# Editing a minibinder against a phage terminase small subunit

The target is a P27 family phage terminase small subunit from Nocardiaceae.

Target sequence: MTAADFPVIPLRRASQTPMAASTGAPEPPEWLTELGRQVWQQLASRIELTPTALGEFACYCEALAEFQESTQLLSETGLLIVDANGAPVLNPISAVRDRADRKIAAWAARFRT

Starting binder: QDLIDIFIEIAKEALEENEDNPELKALLEVYIEQLEKIKDDDDLDADKKFAAASIDFAYMMELINQNKLNS

Modelled complex:
Amino acid sequence: MTAADFPVIPLRRASQTPMAASTGAPEPPEWLTELGRQVWQQLASRIELTPTALGEFACYCEALAEFQESTQLLSETGLLIVDANGAPVLNPISAVRDRADRKIAAWAARFRT
Amino acid sequence: QDLIDIFIEIAKEALEENEDNPELKALLEVYIEQLEKIKDDDDLDADKKFAAASIDFAYMMELINQNKLNS
Repeated sequence: MTAADFPVIPLRRASQTPMAASTGAPEPPEWLTELGRQVWQQLASRIELTPTALGEFACYCEALAEFQESTQLLSETGLLIVDANGAPVLNPISAVRDRADRKIAAWAARFRT
Repeated sequence: QDLIDIFIEIAKEALEENEDNPELKALLEVYIEQLEKIKDDDDLDADKKFAAASIDFAYMMELINQNKLNS
């Protein structure tokens, strides 16, 4: 399947005036993790964001953070762990990473062009 | 691909800001090379390019953040 087979939400053109122009770069929401906040701070001044896109942008920033953090935890603990009976089971952190991967892919078309 | 170009620009700025740290600089150069390969990869559609570049950027940002905490 290609992006053409799914709905695409285009980004606004760069010439539109963002809400934050009167106060400098927009502030990240307080609920972002540290990495999500760092992503926001690096990107928010470089992307033309409409006020209605700020919430979705925050979700993208946090999805990136979730992917990185879950991958780090998996590298430290292993993709397979043992349950109480000694049987191998999938590390539940893998589900967090899979969800983050899907969020990033779903938001990709949002920031194209 | 405007966003992948922005990722590359941020990485190059981090290189300039961290000239005194050759280990970080070498790692950033690897990330820049990987981002440029993703951008130029004719086998990936645009959504896959963006997703792969976003993941690479997240790792790069964590590397930079860890360096700030340690410096």

All structures and binding effects described here are computed predictions, not measurements.

## 1. I10M/E13N

What happens when the binder's first helix takes I10M/E13N?

Result: The variant is less likely to bind than the start, by the model. In the starting binder, Ile10 rests against target Gln42 and Arg46, and Glu13 forms a salt bridge with that arginine. Methionine is more flexible and asparagine is uncharged, so either could loosen this patch. The variant has no reliable pose, and the start remains the running best.

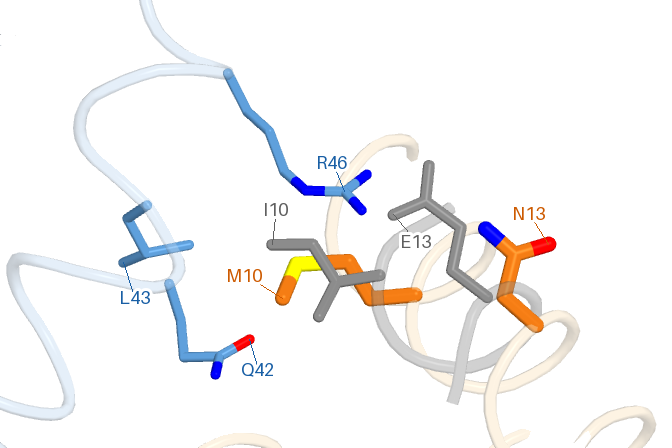
I10M/E13N, with old side chains in gray, new ones in orange, and target Gln42, Leu43 and Arg46 in blue. Dashes in these pictures mark polar contacts in a single prediction; the text goes by what most predictions agree on, which may be fewer bonds.

## 2. I10E/A51Y

How does I10E fare together with A51Y in the third helix?

Result: The model rates binding less likely. Glutamate puts a charge where binder Ile10 offered a nonpolar surface. Binder Ala51 only grazes target Ile104 and Ala105, but a tyrosine may still be too large there. Without a dependable pose, both explanations are inferences.

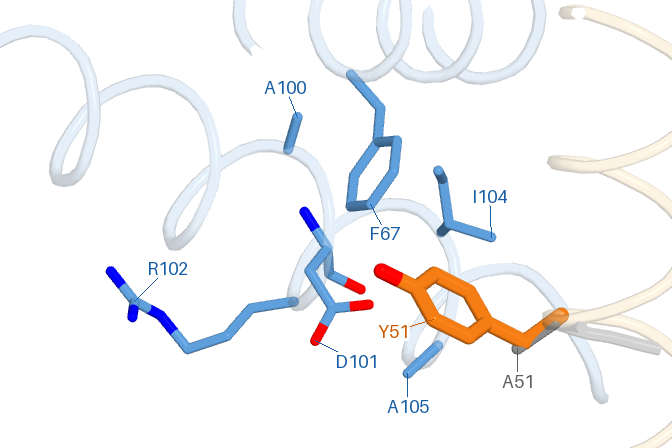
A51Y laid onto the earlier pose, near target Phe67, Asp101, Ile104 and Ala105.

## 3. E9W/E13D/M61H

What does the combination E9W/E13D/M61H do?

Result: Predicted binding becomes less likely. Binder Glu9 and Glu13 both pair with target Arg46; tryptophan removes one charge, and aspartate shortens the other's reach. Histidine replaces binder Met61 against target Gln38, Val39 and Gln42. No clear placement emerges, and the effects cannot be separated.

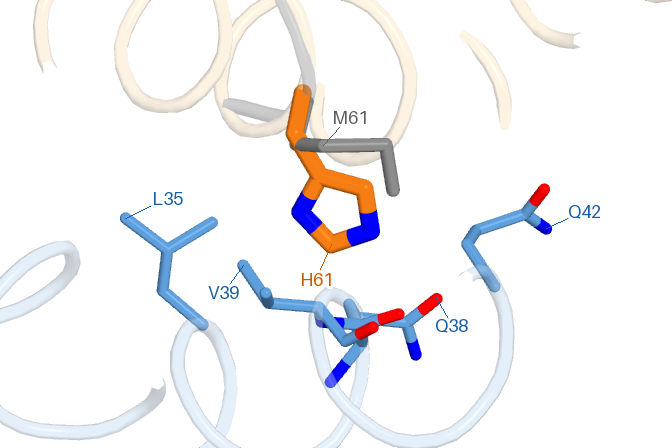
M61H on the earlier pose, beside target Leu35, Gln38, Val39 and Gln42.

## 4. F57R/E62K

How do two positive charges, F57R/E62K, affect the design?

Result: By the model, it is less likely to bind. Binder Phe57 lies against target Leu43, and binder Glu62 against target Leu35 and Gln68. Arginine plausibly suits a leucine neighbor poorly, though the variant's pose is uncertain and the lysine could also contribute.

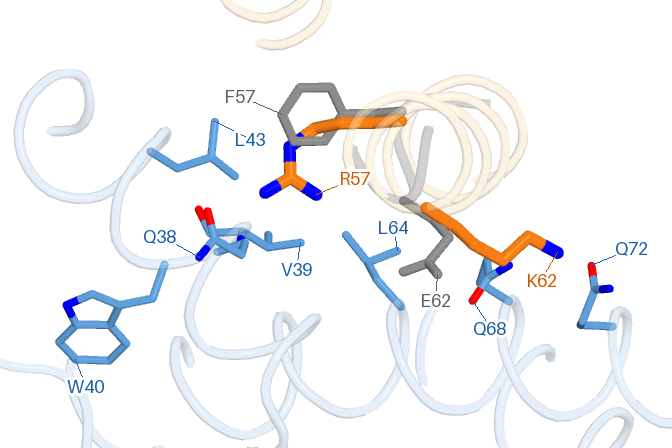
F57R/E62K on the earlier pose, with target Val39, Leu43, Leu64 and Gln68.

## 5. I10V/E62A

What follows from shortening two side chains with I10V/E62A?

Result: This variant is more likely to bind, by the model, and becomes the running best. Binder Val10 still touches target Gln42 and Arg46, and binder Ala62 still touches target Leu35 and Gln68. The unchanged partners do not explain the gain.

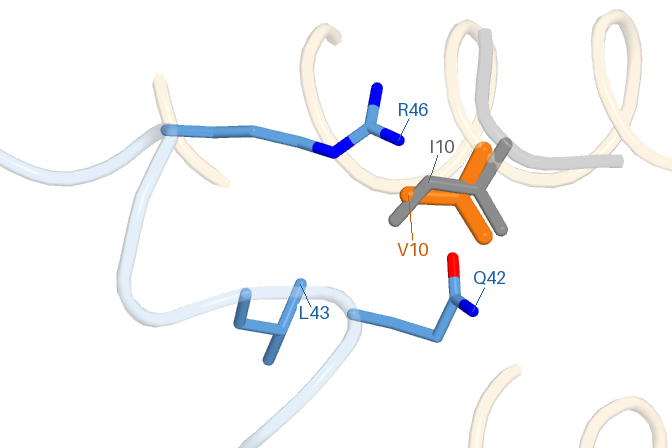
I10V beside target Gln42, Leu43 and Arg46.

## 6. F57Y/Q66I

What does adding F57Y/Q66I change?

Result: The model finds binding more likely, and both edits carry forward. Binder Tyr57 keeps the contact with target Leu43, adds Leu64 and Gln42, and hydrogen-bonds to that glutamine. Binder Gln66 hardly reached target Gln72, whereas Ile66 sits against Gln72 and Ser75. Either edit could supply the gain.

Other contacts shift too: binder Ile55 gains target Asp101 and Ile104, while binder Val10 loses target Arg46 and binder Asp47 loses its salt bridge to target Arg112.

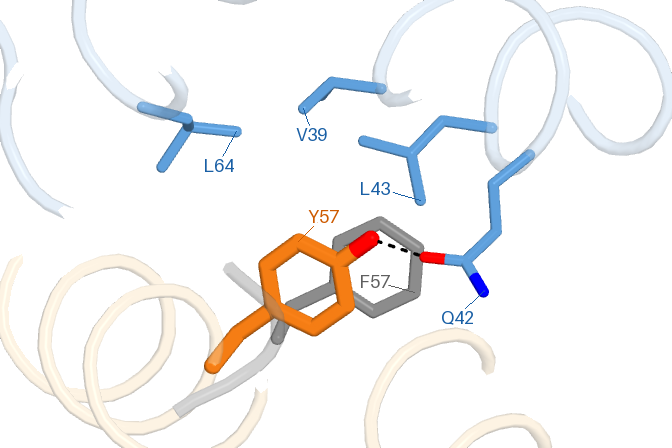
F57Y among target Val39, Gln42, Leu43 and Leu64.

## 7. Y59Q/N65H

How does the running best respond to Y59Q/N65H?

Result: It becomes far less likely to bind, by the model. Binder Tyr59 lies against target Phe67 and Thr71, and binder Asn65 hydrogen-bonds to target Gln72. Glutamine gives up the aromatic ring, and histidine may not reproduce the bond. The model cannot place the variant with confidence.

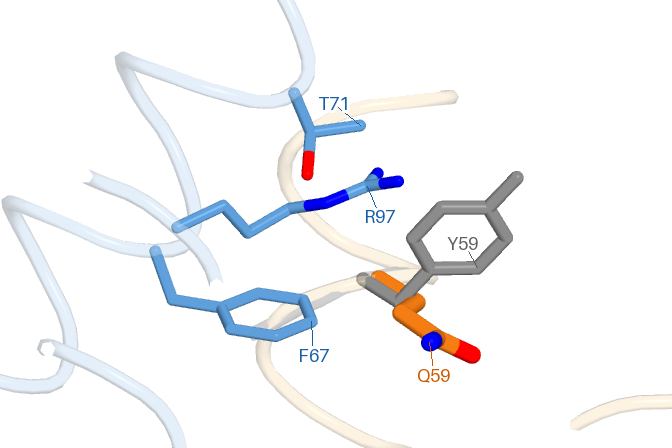
Y59Q on the earlier pose, near target Phe67, Thr71 and Arg97.

## 8. F50A/A58S

What is the effect of F50A/A58S?

Result: Binding is predicted to be much less likely. Binder Phe50 touches target Tyr60, Ala108 and Phe111, and binder Ala58 touches target Phe67. One edit removes a ring, while the other brings a polar hydroxyl to a nonpolar contact. No trustworthy pose results, and this pair alone cannot show which matters.

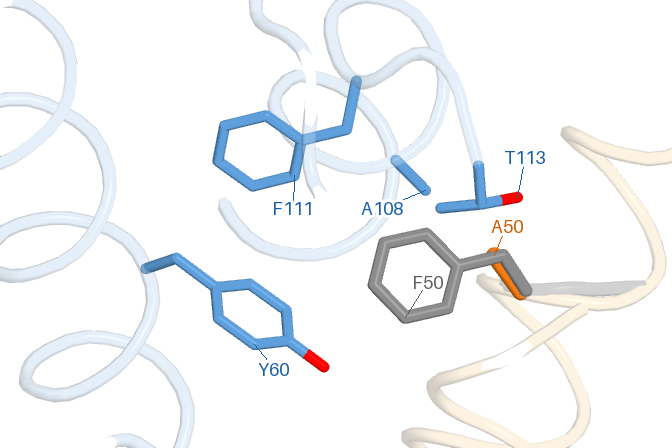
F50A on the earlier pose, with target Tyr60, Ala108 and Phe111.

## 9. F7M/Y59Q

What if Y59Q is paired with F7M?

Result: The model judges this variant far less likely to bind. Binder Phe7 loses the ring that met target Leu43, and binder Tyr59 the ring that met target Phe67. Both variants containing Y59Q lack a reliable pose, which suggests that the tyrosine matters without isolating it.

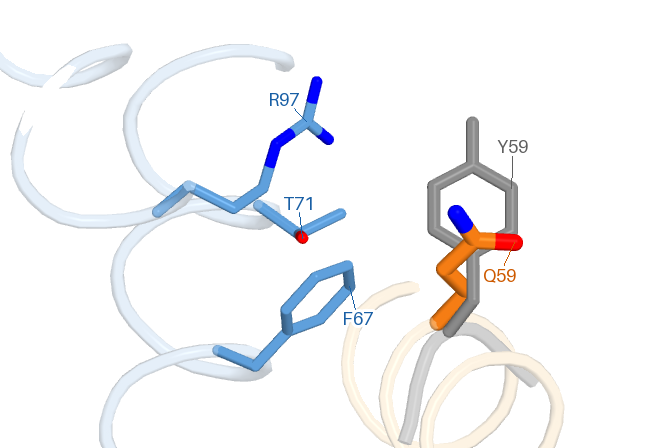
Y59Q beside target Phe67, Thr71 and Arg97.

## 10. A51I/Y57V

How does A51I/Y57V, enlarging one side chain and shrinking another, compare?

Result: Modelled binding is much less likely. Valine cannot make binder Tyr57's side-chain hydrogen bond to target Gln42, and has less reach toward Leu43 and Leu64. Isoleucine may crowd target Ile104, Ala105 and Ala108, which binder Ala51 only brushes. The new contacts remain unresolved.

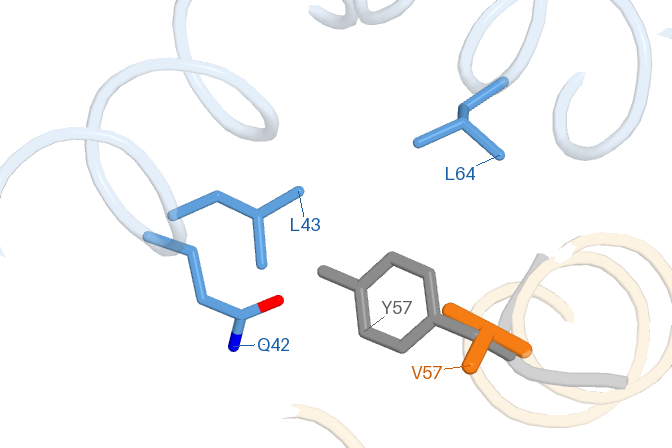
Y57V on the earlier pose, near target Gln42, Leu43 and Leu64.

## 11. I6A/I66L

What happens when I6A/I66L replaces two isoleucines?

Result: The variant is less likely to bind, by the model. Binder Ala6 keeps target Arg46 but loses Ile47, while binder Leu66 keeps target Gln72 and Ser75. Binder Tyr57 also stops packing against target Gln42 and Leu64. These losses may outweigh the restored contacts of binder Val10 with target Arg46 and binder Asp47 with target Arg112.

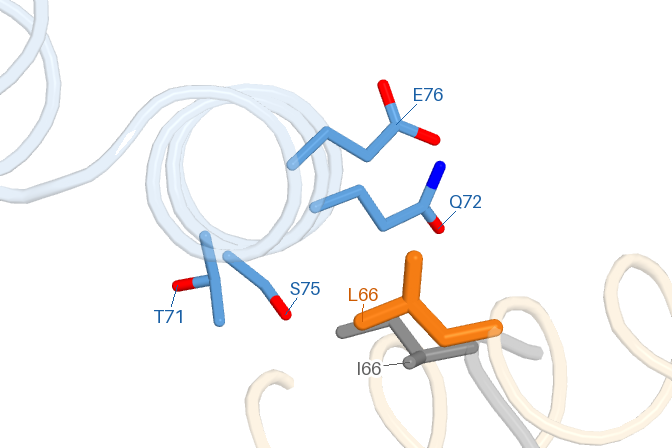
I66L beside target Thr71, Gln72, Ser75 and Glu76.

## 12. F50A/A58P

How does F50A fare alongside A58P?

Result: By the model, binding is far less likely. The binder again gives up the Phe50 ring, and proline replaces the alanine facing target Phe67. Proline lacks a backbone amide hydrogen and may distort the third helix, although there is no dependable pose to confirm this.

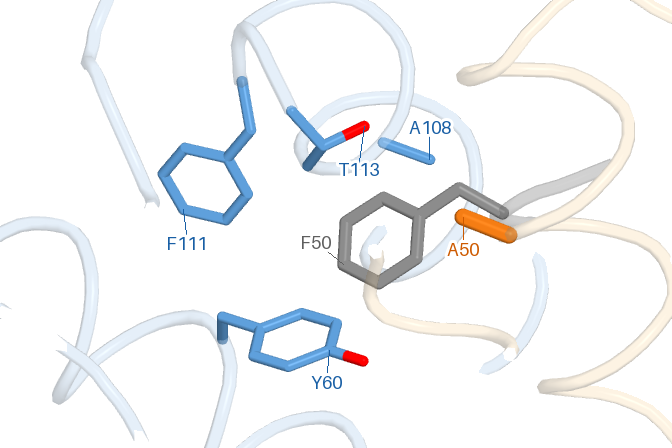
F50A on the earlier pose, near target Tyr60, Ala108, Phe111 and Thr113.

## 13. V10Y/S54L

What do the larger side chains of V10Y/S54L do?

Result: They make predicted binding much less likely. Binder Ser54 touches and hydrogen-bonds to target Tyr60; leucine adds bulk and removes the hydroxyl. Tyrosine may also be too large where binder Val10 meets target Gln42. The model settles on no convincing arrangement.

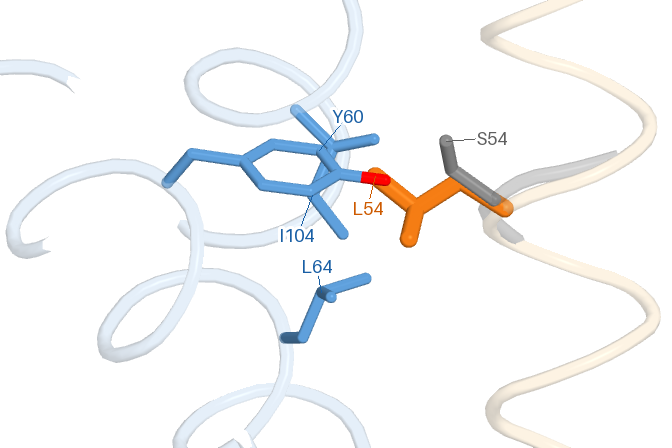
S54L on the earlier pose, among target Tyr60, Leu64 and Ile104.

## 14. D2Y/M61H

What comes of D2Y/M61H?

Result: This variant is far less likely to bind, by the model. Binder Asp2, in a loop, touches target Arg13, and binder Met61 now touches target Gln68. Losing a negative charge near arginine could hurt, as could the histidine shared with variant 3. The pose is too uncertain to distinguish them.

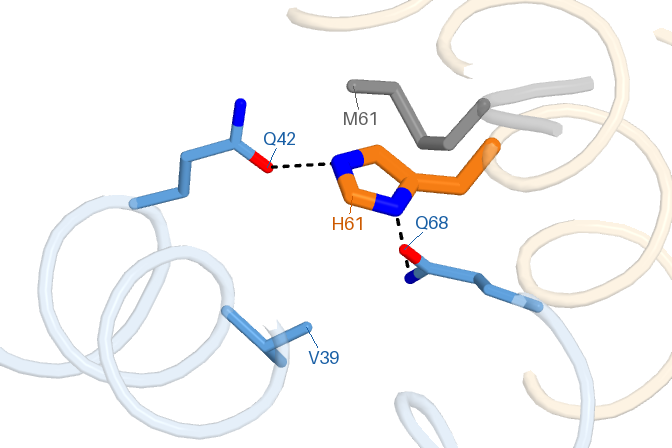
M61H with target Val39, Gln42 and Gln68.

## 15. V10I/Q34E/F50A

How does V10I/Q34E/F50A compare with the running best?

Result: The model finds it far more likely to bind, and all three edits carry forward. Binder Ile10, restored from the start, keeps target Gln42 and regains Arg46. Binder position 34 makes no steady target contact before or after. Binder Ala50 keeps target Ala108 but gives up Tyr60 and Phe111.

Meanwhile, binder Leu3 leaves target Ile47 for Phe111 and Arg112, forming a backbone-to-backbone hydrogen bond with the arginine. Removing the ring may make room for this, though no edit is isolated. Since F50A is tolerated here, the position 58 edits become the likelier causes of the losses in variants 8 and 12.

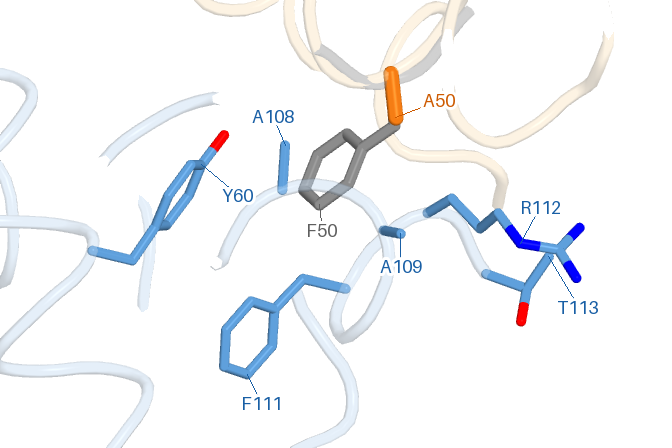
F50A with target Tyr60, Ala108, Phe111 and Arg112.

## 16. A46Y/N65S

What does A46Y/N65S do to this design?

Result: Binding becomes much less likely, by the model. Binder Tyr46 keeps target Arg112 and adds Ala109, but binder Leu3 loses both its packing and its backbone bond with that arginine. Binder Ser65 retains the hydrogen bond to target Gln72 without asparagine's packing. An added contact may therefore cost more useful ones nearby.

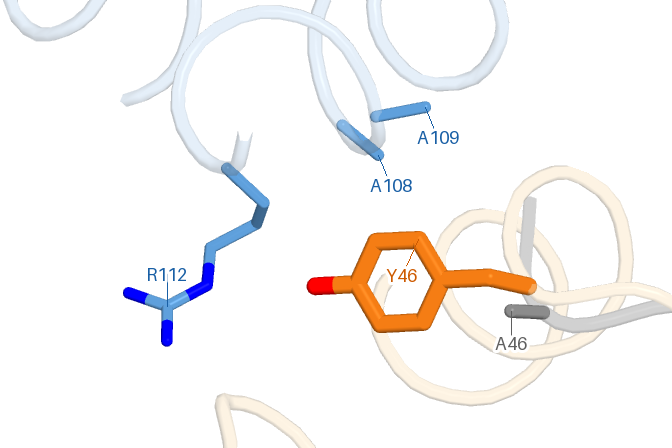
A46Y beside target Ala108, Ala109 and Arg112.

## What this target wants

The overall best is variant 15, predicted to be far more likely to bind than the start. Its net edits are Q34E/F50A/F57Y/E62A/Q66I.

Final binder: QDLIDIFIEIAKEALEENEDNPELKALLEVYIEELEKIKDDDDLDADKKAAAASIDYAYMMALININKLNS

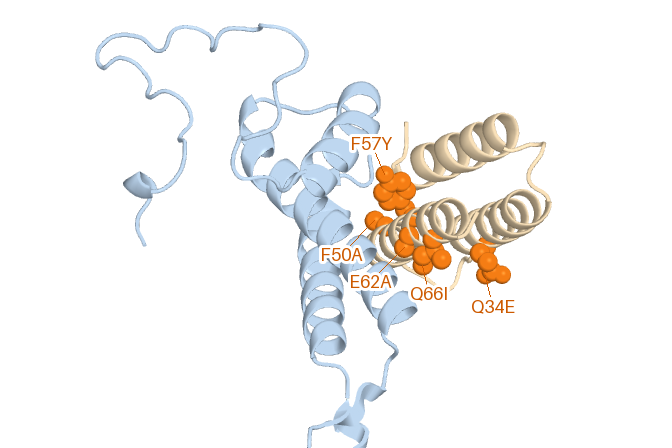
The final complex, with the target pale blue, the binder pale orange, and side chains that differ from the start as orange spheres.

The predictions favor an interface carried by the binder's first and third helices. On the first, nonpolar Phe7 covers target Leu43, while Ile6 and Ile10 lie against target Arg46 and acidic Glu9 and Glu13 pair with its charge. Binder Leu3 and Asp47 hold target Arg112 through a backbone hydrogen bond and a salt bridge, respectively.

On the third helix, they favor aromatic Tyr57 against target Gln42, Leu43 and Leu64, and Tyr59 against target Phe67 and Thr71. Binder Ser54 and Asn65 supply hydrogen bonds to target Tyr60 and Gln72. Binder Ile55 and Ile66 add nonpolar surface, and positions 46, 50, 51, 58 and 62 stay small.

They disfavor bulk at binder positions 46, 51 and 54, serine or proline at 58, histidine at 61, loss of the rings at 57 and 59, and methionine, glutamate or tyrosine at 10. Every variant combines edits, so each of these preferences remains an inference.